Editing a minibinder against a bacterial ferredoxin

The target is ferredoxin from an Oceanospirillaceae bacterium, possibly a single domain of it: MQTANLAQVSAQYGLTLLSHFDAKQHLSAELQEQYPWAQSIALVGQGAQGYWPVFSQSAEYLDGAANPIDRWSQRLGDDIAHRFDGQALYPFTGPPYWPFLSWAAAAGDTATSRLGMHLHRHYGLWHSYRFALLLPNPMPAAVDVDKYQAPCDNCAKPCLTPCPVDAFAKPGEYQVAKCRTYVRDNPQSACYTQGCQARLACPEGQGSHEQAQHQYHMQVFARG

The starting minibinder is: MIIKANKKNLDEVLKLLDELAKGEVDFDDDDIQIMVGDHIFMAFKEDGKLKVYVAYKNVDIDESSQKITLKEAKKAIKFLVKMQK

This is the structural model for those sequences.
């Protein structure tokens, strides 16, 4: 199996191959026991532009039922996994809860930002995981094998001033409830209508932002 | 309040959840946020009952937050703490 082939198939659905790495090195003992055939893991989700136009025309989005992104993700993840003789894992089927963020970081493709959210080497703060694929064949490492280092130590940190409730004041302690209350109570706010203003101020990965997706996300987040 | 759960404080975190469920802990208007591994567990009272919500730390990226029972939350927190090295 070729990395480029998985990336091309994913791109047909507006999805991006965000990270891939060795299964034996990174899977827990429990997952290795359950899937002893797995040699690699690929993390697939939103990263490059093109996600929202595909998703917003899906049956899952248009049918008006609950959790359209999860249902869409499960359909696509199952289909792609079948094509590559693998198994999909999802962030929404726990427990058990799989360590998607830690996997990407251990693979060297992401690092913790000053906001506590992970930066992706190519997509900045504007990425999300829809599923992981356990695959039976190895995937060669990308040519750029250096571990990604977040630029935040040498950054002016423009992300730290725009938050209307200062939810990121203490490193590593994003105050989720404080943020959610604000956006729920203030539907005319820039956070509600455009997305997190702290994330928008980050210079990394600006080309990945899709406003319609993030406006939808904020509406879902505000509802709880 | 935000609590980072680990092997050293696990018993205290689980006891706090039990105390919240019984109404034995008084805190004003903020949820308790328990962080472990990639996840945040948010405990709050709704209609006099404890509710627990679990999400990945990138909560605003993931719409798939789940409302879970106290029993499920305690089991999940134990499991995630055990996976910490």
């Amino acid at each position: 199996m070729q990395t480029a082939n998985l990336a091309q198939v994913s791109a047909q659905y507006g999805l991006t191959l965000l990270s891939h790495f060795d299964a034996k090195q990174h899977l827990s003992a429990e997952l290795q026991e359950q899937y002893p055939w797995a040699q690699s893991i690929a993390l697939v989700g939103q990263g490059a532009q093109g996600y929202w136009p595909v998703f917003s025309q899906s049956a899952e989005y248009l049918d008006g039922a609950a959790n359209p992104i999860d249902r869409w993700s499960q359909r696509l993840g199952d289909d792609i996994a079948h094509r590559f003789d693998g198994q999909a894992l999802y962030p929404f089927t726990g427990p058990p809860y799989w360590p998607f963020l830690s996997w990407a970081a251990a693979a060297g493709d992401t690092a913790t930002s000053r906001l506590g959210m992970h930066l992706h080497r190519h997509y900045g703060l504007w990425h999300s995981y829809r599923f992981a694929l356990l695959l039976p064949n190895p995937m060669p490492a990308a040519v750029d094998v250096d571990k990604y280092q977040a630029p935040c130590d040498n950054c002016a940190k423009p992300c730290l001033t725009p938050c209307p409730v200062d939810a990121f004041a203490k490193p590593g302690e994003y105050q989720v409830a404080k943020c959610r209350t604000y956006v729920r109570d203030n539907p005319q706010s820039a956070c509600y209508t455009q997305g997190c203003q702290a994330r928008l101020a980050c210079p990394e990965g600006q080309g990945s932002h899709e406003q319609a997706q993030h406006q939808y996300h904020m509406q879902v987040f505000a509802r709880g | 309040m935000i609590i980072k759960a680990n092997k050293k404080n696990l018993d205290e975190v689980l006891k706090l959840l039990d105390e919240l469920a019984k109404g034995e802990v008084d805190f004003d208007d903020d949820d308790i946020q328990i962080m472990v591994g990639d996840h945040i567990f948010m405990a709050f009272k709704e209609d006099g009952k404890l509710k627990v919500y679990v999400a990945y730390k990138n909560v605003d990226i993931d719409e798939s937050s789940q409302k879970i029972t106290l029993k499920e939350a305690k089991k999940a927190i134990k499991f995630l703490v055990k996976m910490q090295k």

Structures and outcomes alike are computed rather than measured, with each edit's effect inferred from how a model rates the predicted interface.

The first design, Tyr53Glu/Asp62Gly, is predicted to bind better than the start. On strand 4 of the binder, Tyr53 leans on target Gly224, whereas Glu53 forms a salt bridge with target Arg180. In the following loop, Gly62 removes a negative charge that sits near target Asp70. Added attraction and relieved repulsion may both help. Both edits are carried into the parent, the best design so far, on which further edits are made.

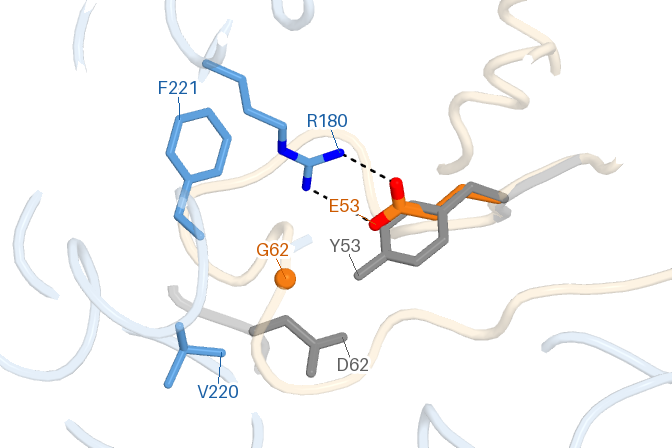
Tyr53Glu/Asp62Gly near target Arg180, Val220 and Phe221, with old side chains gray, new ones orange and target residues blue. In every panel, a dashed line is a polar contact in that particular model; the text follows the consensus of the predictions, so the two can differ.

Asp38Pro/Ile61Pro brings a large predicted loss. The binder's loop residue Asp38 hydrogen bonds to the backbone of target Phe100, Leu101 and Ser102, and to the Ser102 side chain. A carboxylate suits such a run of donors, while proline only rests against Leu101. Pro61 keeps target Phe221 but loses the isoleucine's contacts with target Tyr174 and Val176, so either edit could be costly.

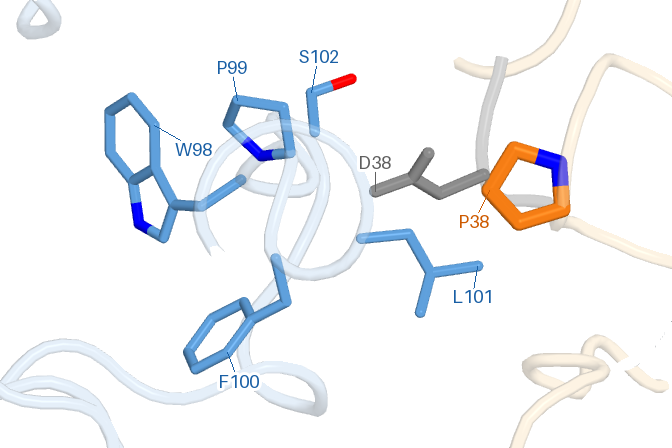
Asp38Pro beside target Trp98 through Ser102.

With Asp38Leu/Glu53Ala, predicted affinity decreases sharply. Leu38 touches target Phe100 and Leu101 but cannot reproduce the aspartate's hydrogen bonds, and Ala53 gives up the salt bridge to target Arg180. The binder shifts, and its Gln33 loses hydrogen bonds to the backbone of target Tyr174 and Val176.

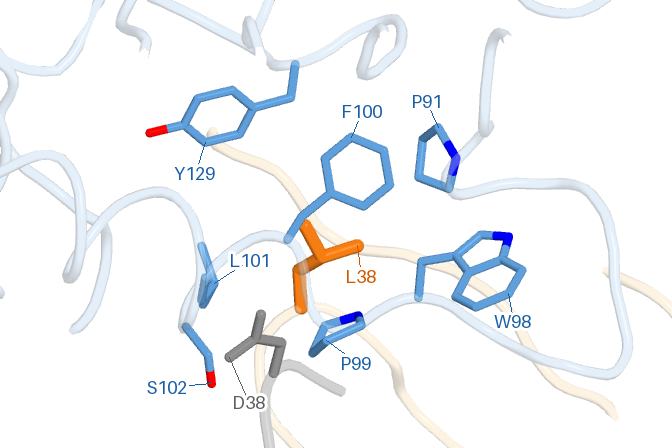
Asp38Leu with target Phe100, Leu101 and Ser102.

Val59Leu/Ile68Leu leaves predicted binding about level. In the binder loop, Leu59 trades target Met117 for Trp126, His127 and Ser128 while staying against Arg199, apparently an even exchange. Position 68, on strand 5, only grazes target Tyr97 with either side chain. The parent stays.

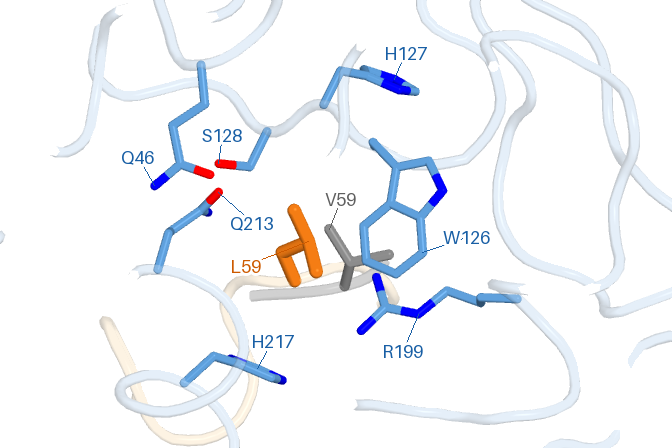
Val59Leu among target Trp126, His127, Ser128 and Arg199.

Ile40Val/Glu53Phe is disfavored by the calculation. Val40, on strand 3, loses an already faint contact with target Val176. Phe53 brushes target Gly224 and cannot pair with Arg180. The missing salt bridge is the likelier cause, although the edits are not tested separately.

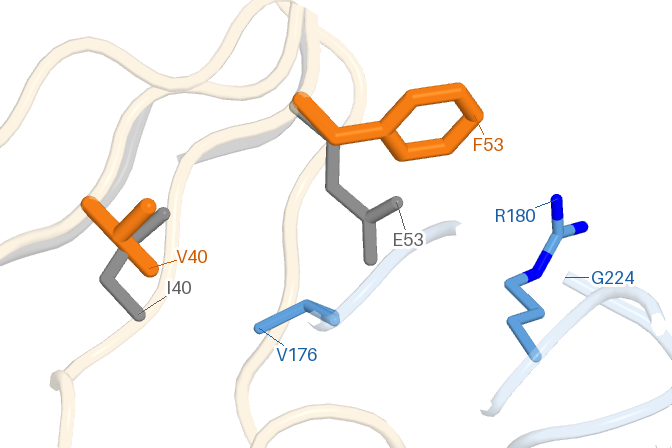
Ile40Val/Glu53Phe with target Val176, Arg180 and Gly224.

Ile61Met/Glu63Asn makes no clear difference to predicted affinity and is not kept. Met61 moves to another hydrophobic patch, formed by target Pro91, Phe100 and Tyr129. Asn63 replaces the glutamate's salt bridge to target Arg130 with hydrogen bonds to target Ile69, Asp70 and Tyr216. This binder loop seems able to settle in different ways.

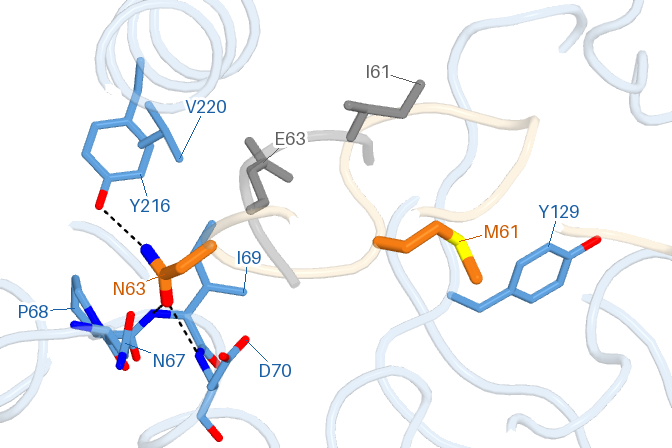
Ile61Met/Glu63Asn near target Ile69, Asp70, Tyr129 and Tyr216.

Asp38Ile/Glu53Val is predicted to bind far worse. Ile38 offers target Phe100 and Leu101 only nonpolar contact, and Val53 finds no steady partner. The binder shifts, and its Tyr56 loses a hydrogen bond to the backbone of target Trp98. Hydrophobic surface again appears a poor substitute for these acids.

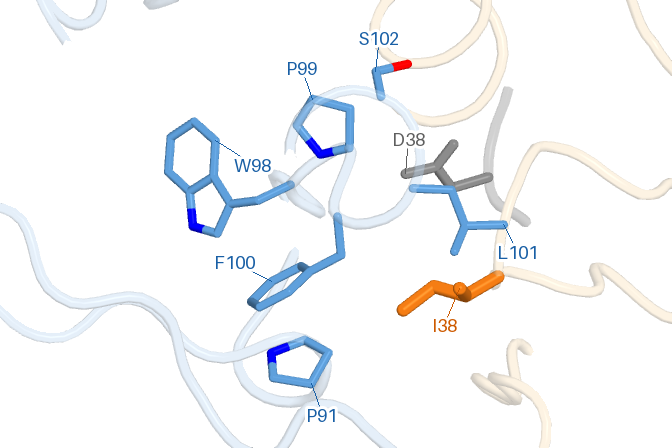
Asp38Ile beside target Pro91 and Trp98 through Ser102.

The calculation is indifferent to Asp30Glu/Glu63Arg, and the parent stands. Loop position 30 goes from skimming target Ala177 to having no stable contact. Arg63 loses the salt bridge to target Arg130 and the hydrogen bond to target His217. Since even a charge reversal is tolerated, Glu63 probably matters less than its contacts suggest, though a new salt bridge from binder Lys4 to target Glu173 may compensate.

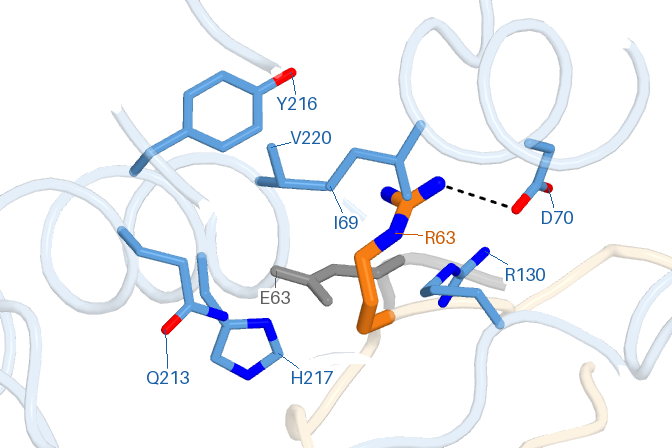
Glu63Arg with target Asp70, Arg130 and His217.

With Asp38Ala/Ile40Gln, the modelled interface deteriorates greatly. Ala38 retains only a contact with target Leu101, and binder Tyr56 again comes away from target Trp98. Gln40 is as marginal to target Val176 as isoleucine is, which points to the lost Asp38 hydrogen bonds as the main cause.

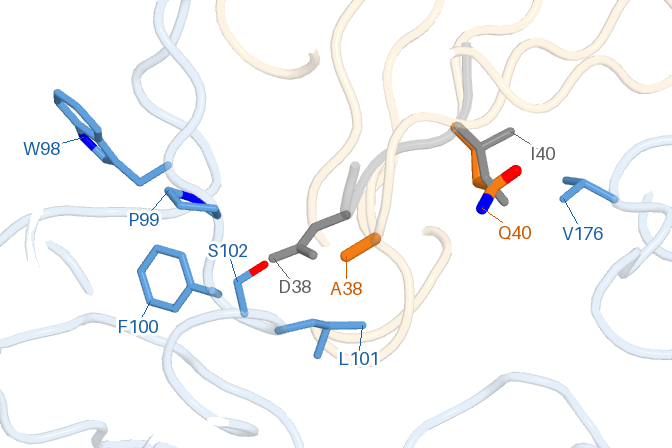
Asp38Ala/Ile40Gln near target Trp98 through Ser102 and Val176.

Asp38Phe/Ile61Ser is strongly disfavored by the calculation. Phe38 lies against target Phe100 and Leu101 without hydrogen bonding, while Ser61 exchanges hydrophobic packing for a hydrogen bond from its backbone to target Arg130. The binder moves, and aromatic contact evidently fails to make up for what is lost.

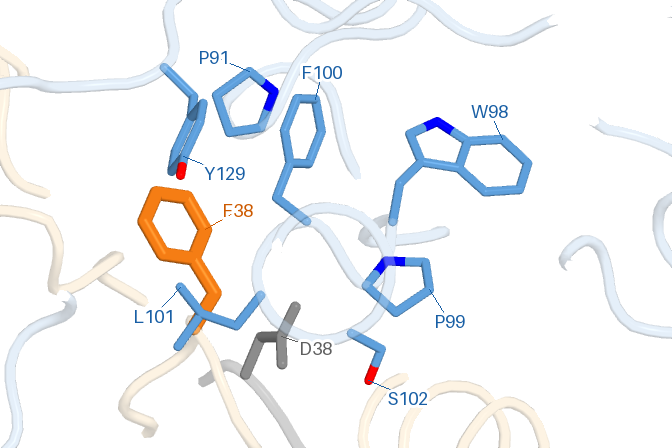
Asp38Phe with target Phe100, Leu101, Ser102 and Tyr129.

For Asp38Val/Ile61Trp, predicted affinity decreases steeply. Val38 touches only target Leu101. Trp61 bonds through its backbone to target His217 but loses the packing on target Tyr174, Val176 and Phe221, perhaps because it is too bulky. Every Asp38 replacement comes with a second edit, yet similar losses with such varied partners strongly implicate the aspartate.

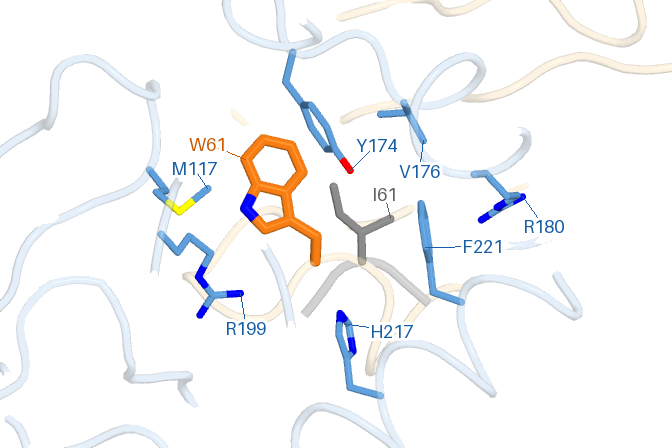
Ile61Trp with target Tyr174, Val176, His217 and Phe221.

Tyr56Gln/Phe79Met is predicted to bind about as well as the parent, which is retained. On strand 4, Gln56 sheds much of the ring's packing but still touches target Phe100 and hydrogen bonds to the Trp98 backbone. That bond may matter more than the ring. On helix 2, Met79 contacts target Pro95 in place of Pro96.

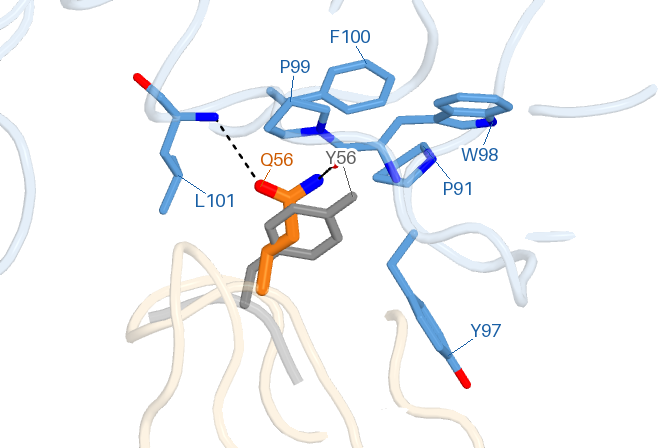
Tyr56Gln near target Pro91, Trp98, Phe100 and Leu101.

Asn58Asp/Ile61Leu gives neither a predicted gain nor a loss and is set aside. Loop residue Asp58 stays on target Leu101, adding contact with Met117 and a hydrogen bond to the His118 backbone. Leu61 holds target Val176 and Phe221 but not Tyr174. Binder Val59 also loses its packing, so the changes may cancel.

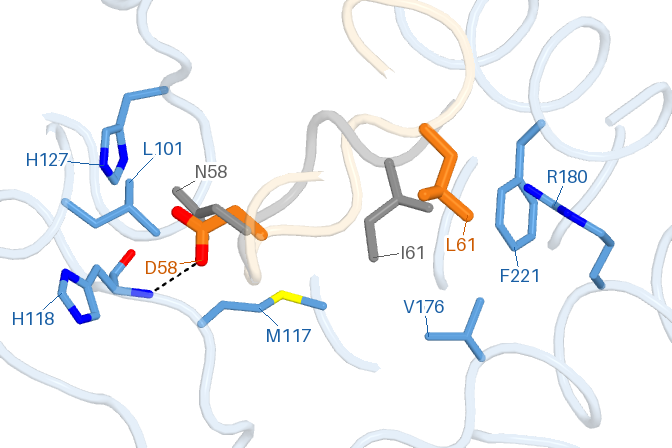
Asn58Asp/Ile61Leu with target Leu101, Met117, His118, Val176 and Phe221.

With Val54Arg/Val59Phe, the modelled interface improves. Arg54, on strand 4, keeps the valine's contact with target Tyr97 and adds hydrogen bonds to the backbone of target Pro91 and Thr93, as suits a long side chain rich in donors. Phe59 keeps target Met117 and Arg199 and extends to Leu115, Leu125 and Phe168, apparently filling a hydrophobic pocket that neither valine nor leucine fills. Either edit may be responsible, and both pass into the new parent.

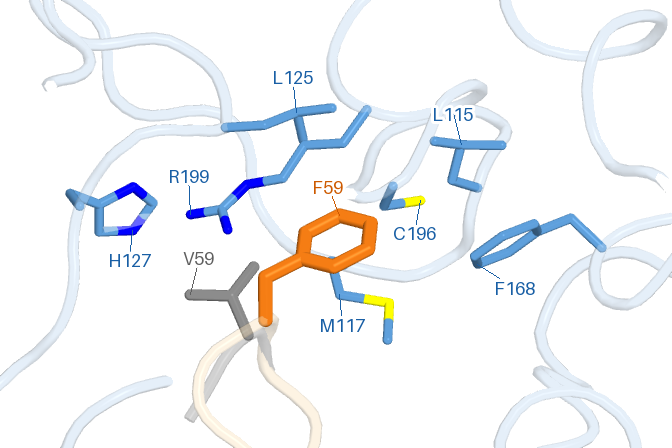
Val59Phe among target Leu115, Met117, Leu125, Phe168 and Arg199.

Against this parent, Lys4Leu/Glu53Asp leaves predicted affinity essentially unchanged and is not adopted. Position 4, on strand 1, hardly reaches target Glu173 either way. Asp53 preserves the salt bridge to target Arg180 although the binder shifts, suggesting that charge matters more than length here.

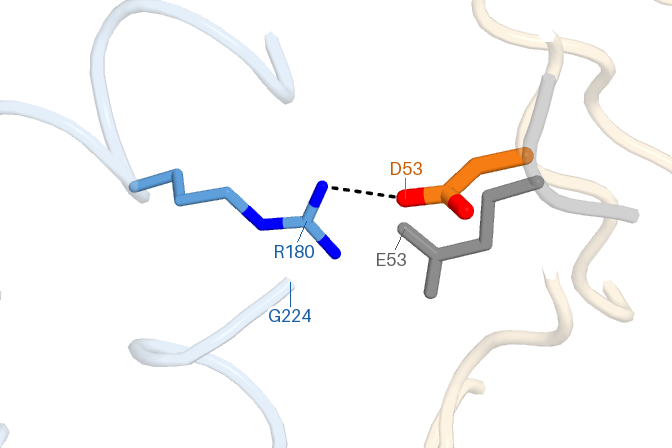
Glu53Asp beside target Arg180 and Gly224.

Gln33Asn/Glu63Asp is predicted to bind worse. On strand 2, the shorter Asn33 no longer hydrogen bonds to the backbone of target Tyr174 and Val176. Asp63 leaves target Arg130 for the backbone of Ile69 and Asp70, much as Asn63 does, but brings a negative charge close to Asp70. The binder also shifts, and its Phe59 loses target Leu125 and Phe168. Lost reach and repulsion could both contribute.

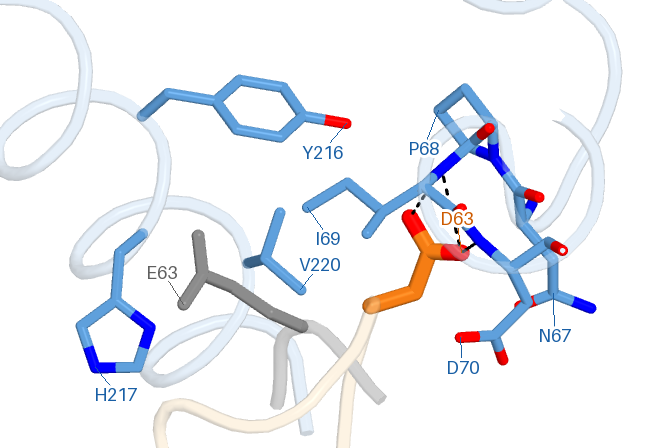
Glu63Asp near target Asn67 through Asp70 and His217.

Arg54Trp/Phe79Leu gives a predicted loss. Trp54 lies against target Phe92, Thr93 and Tyr97 without the arginine's hydrogen bonds, and Leu79 keeps target Tyr97 but lets go of Pro95 and Pro96. Binder Asp38 also loses its bonds to the backbone of target Phe100 and Leu101, so part of the cost may be indirect.

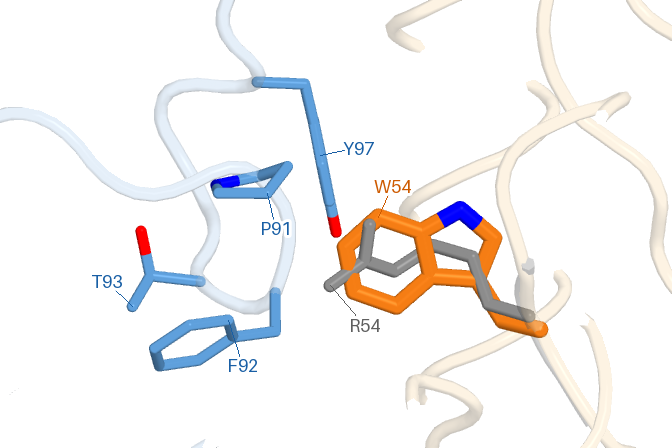
Arg54Trp with target Pro91, Phe92, Thr93 and Tyr97.

The best design overall carries Tyr53Glu/Val54Arg/Val59Phe/Asp62Gly. It is predicted to bind far better than the start, and its interface is modelled with confidence.

Its sequence is: MIIKANKKNLDEVLKLLDELAKGEVDFDDDDIQIMVGDHIFMAFKEDGKLKVERAYKNFDIGESSQKITLKEAKKAIKFLVKMQK

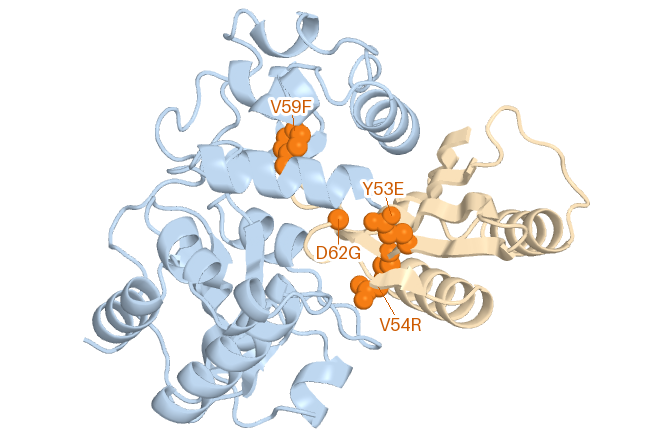
The final complex, with the target pale blue, the binder pale orange and the side chains that differ from the start as orange spheres.

Against this target, the predictions most clearly favor aspartate at binder position 38, hydrogen bonded to target Phe100 through Ser102. They also favor an acid at 53 opposite target Arg180, and polar side chains long enough to reach the target backbone: Gln33, Arg54, and tyrosine or glutamine at 56. The preferred packing comes from Phe59 in the pocket around target Leu125 and Phe168, a medium-sized hydrophobic residue at 61, and phenylalanine or methionine at 79 near target Pro95. These assignments remain inferences, since the edits come in pairs.

The predictions tolerate the changes tried at binder positions 4, 30, 58 and 68, and asparagine or arginine at 63. They argue against nonpolar residues at 38 or 53, a shorter side chain at 33, loss of the donors at 54, and aspartate at 62 or 63 where it approaches target Asp70.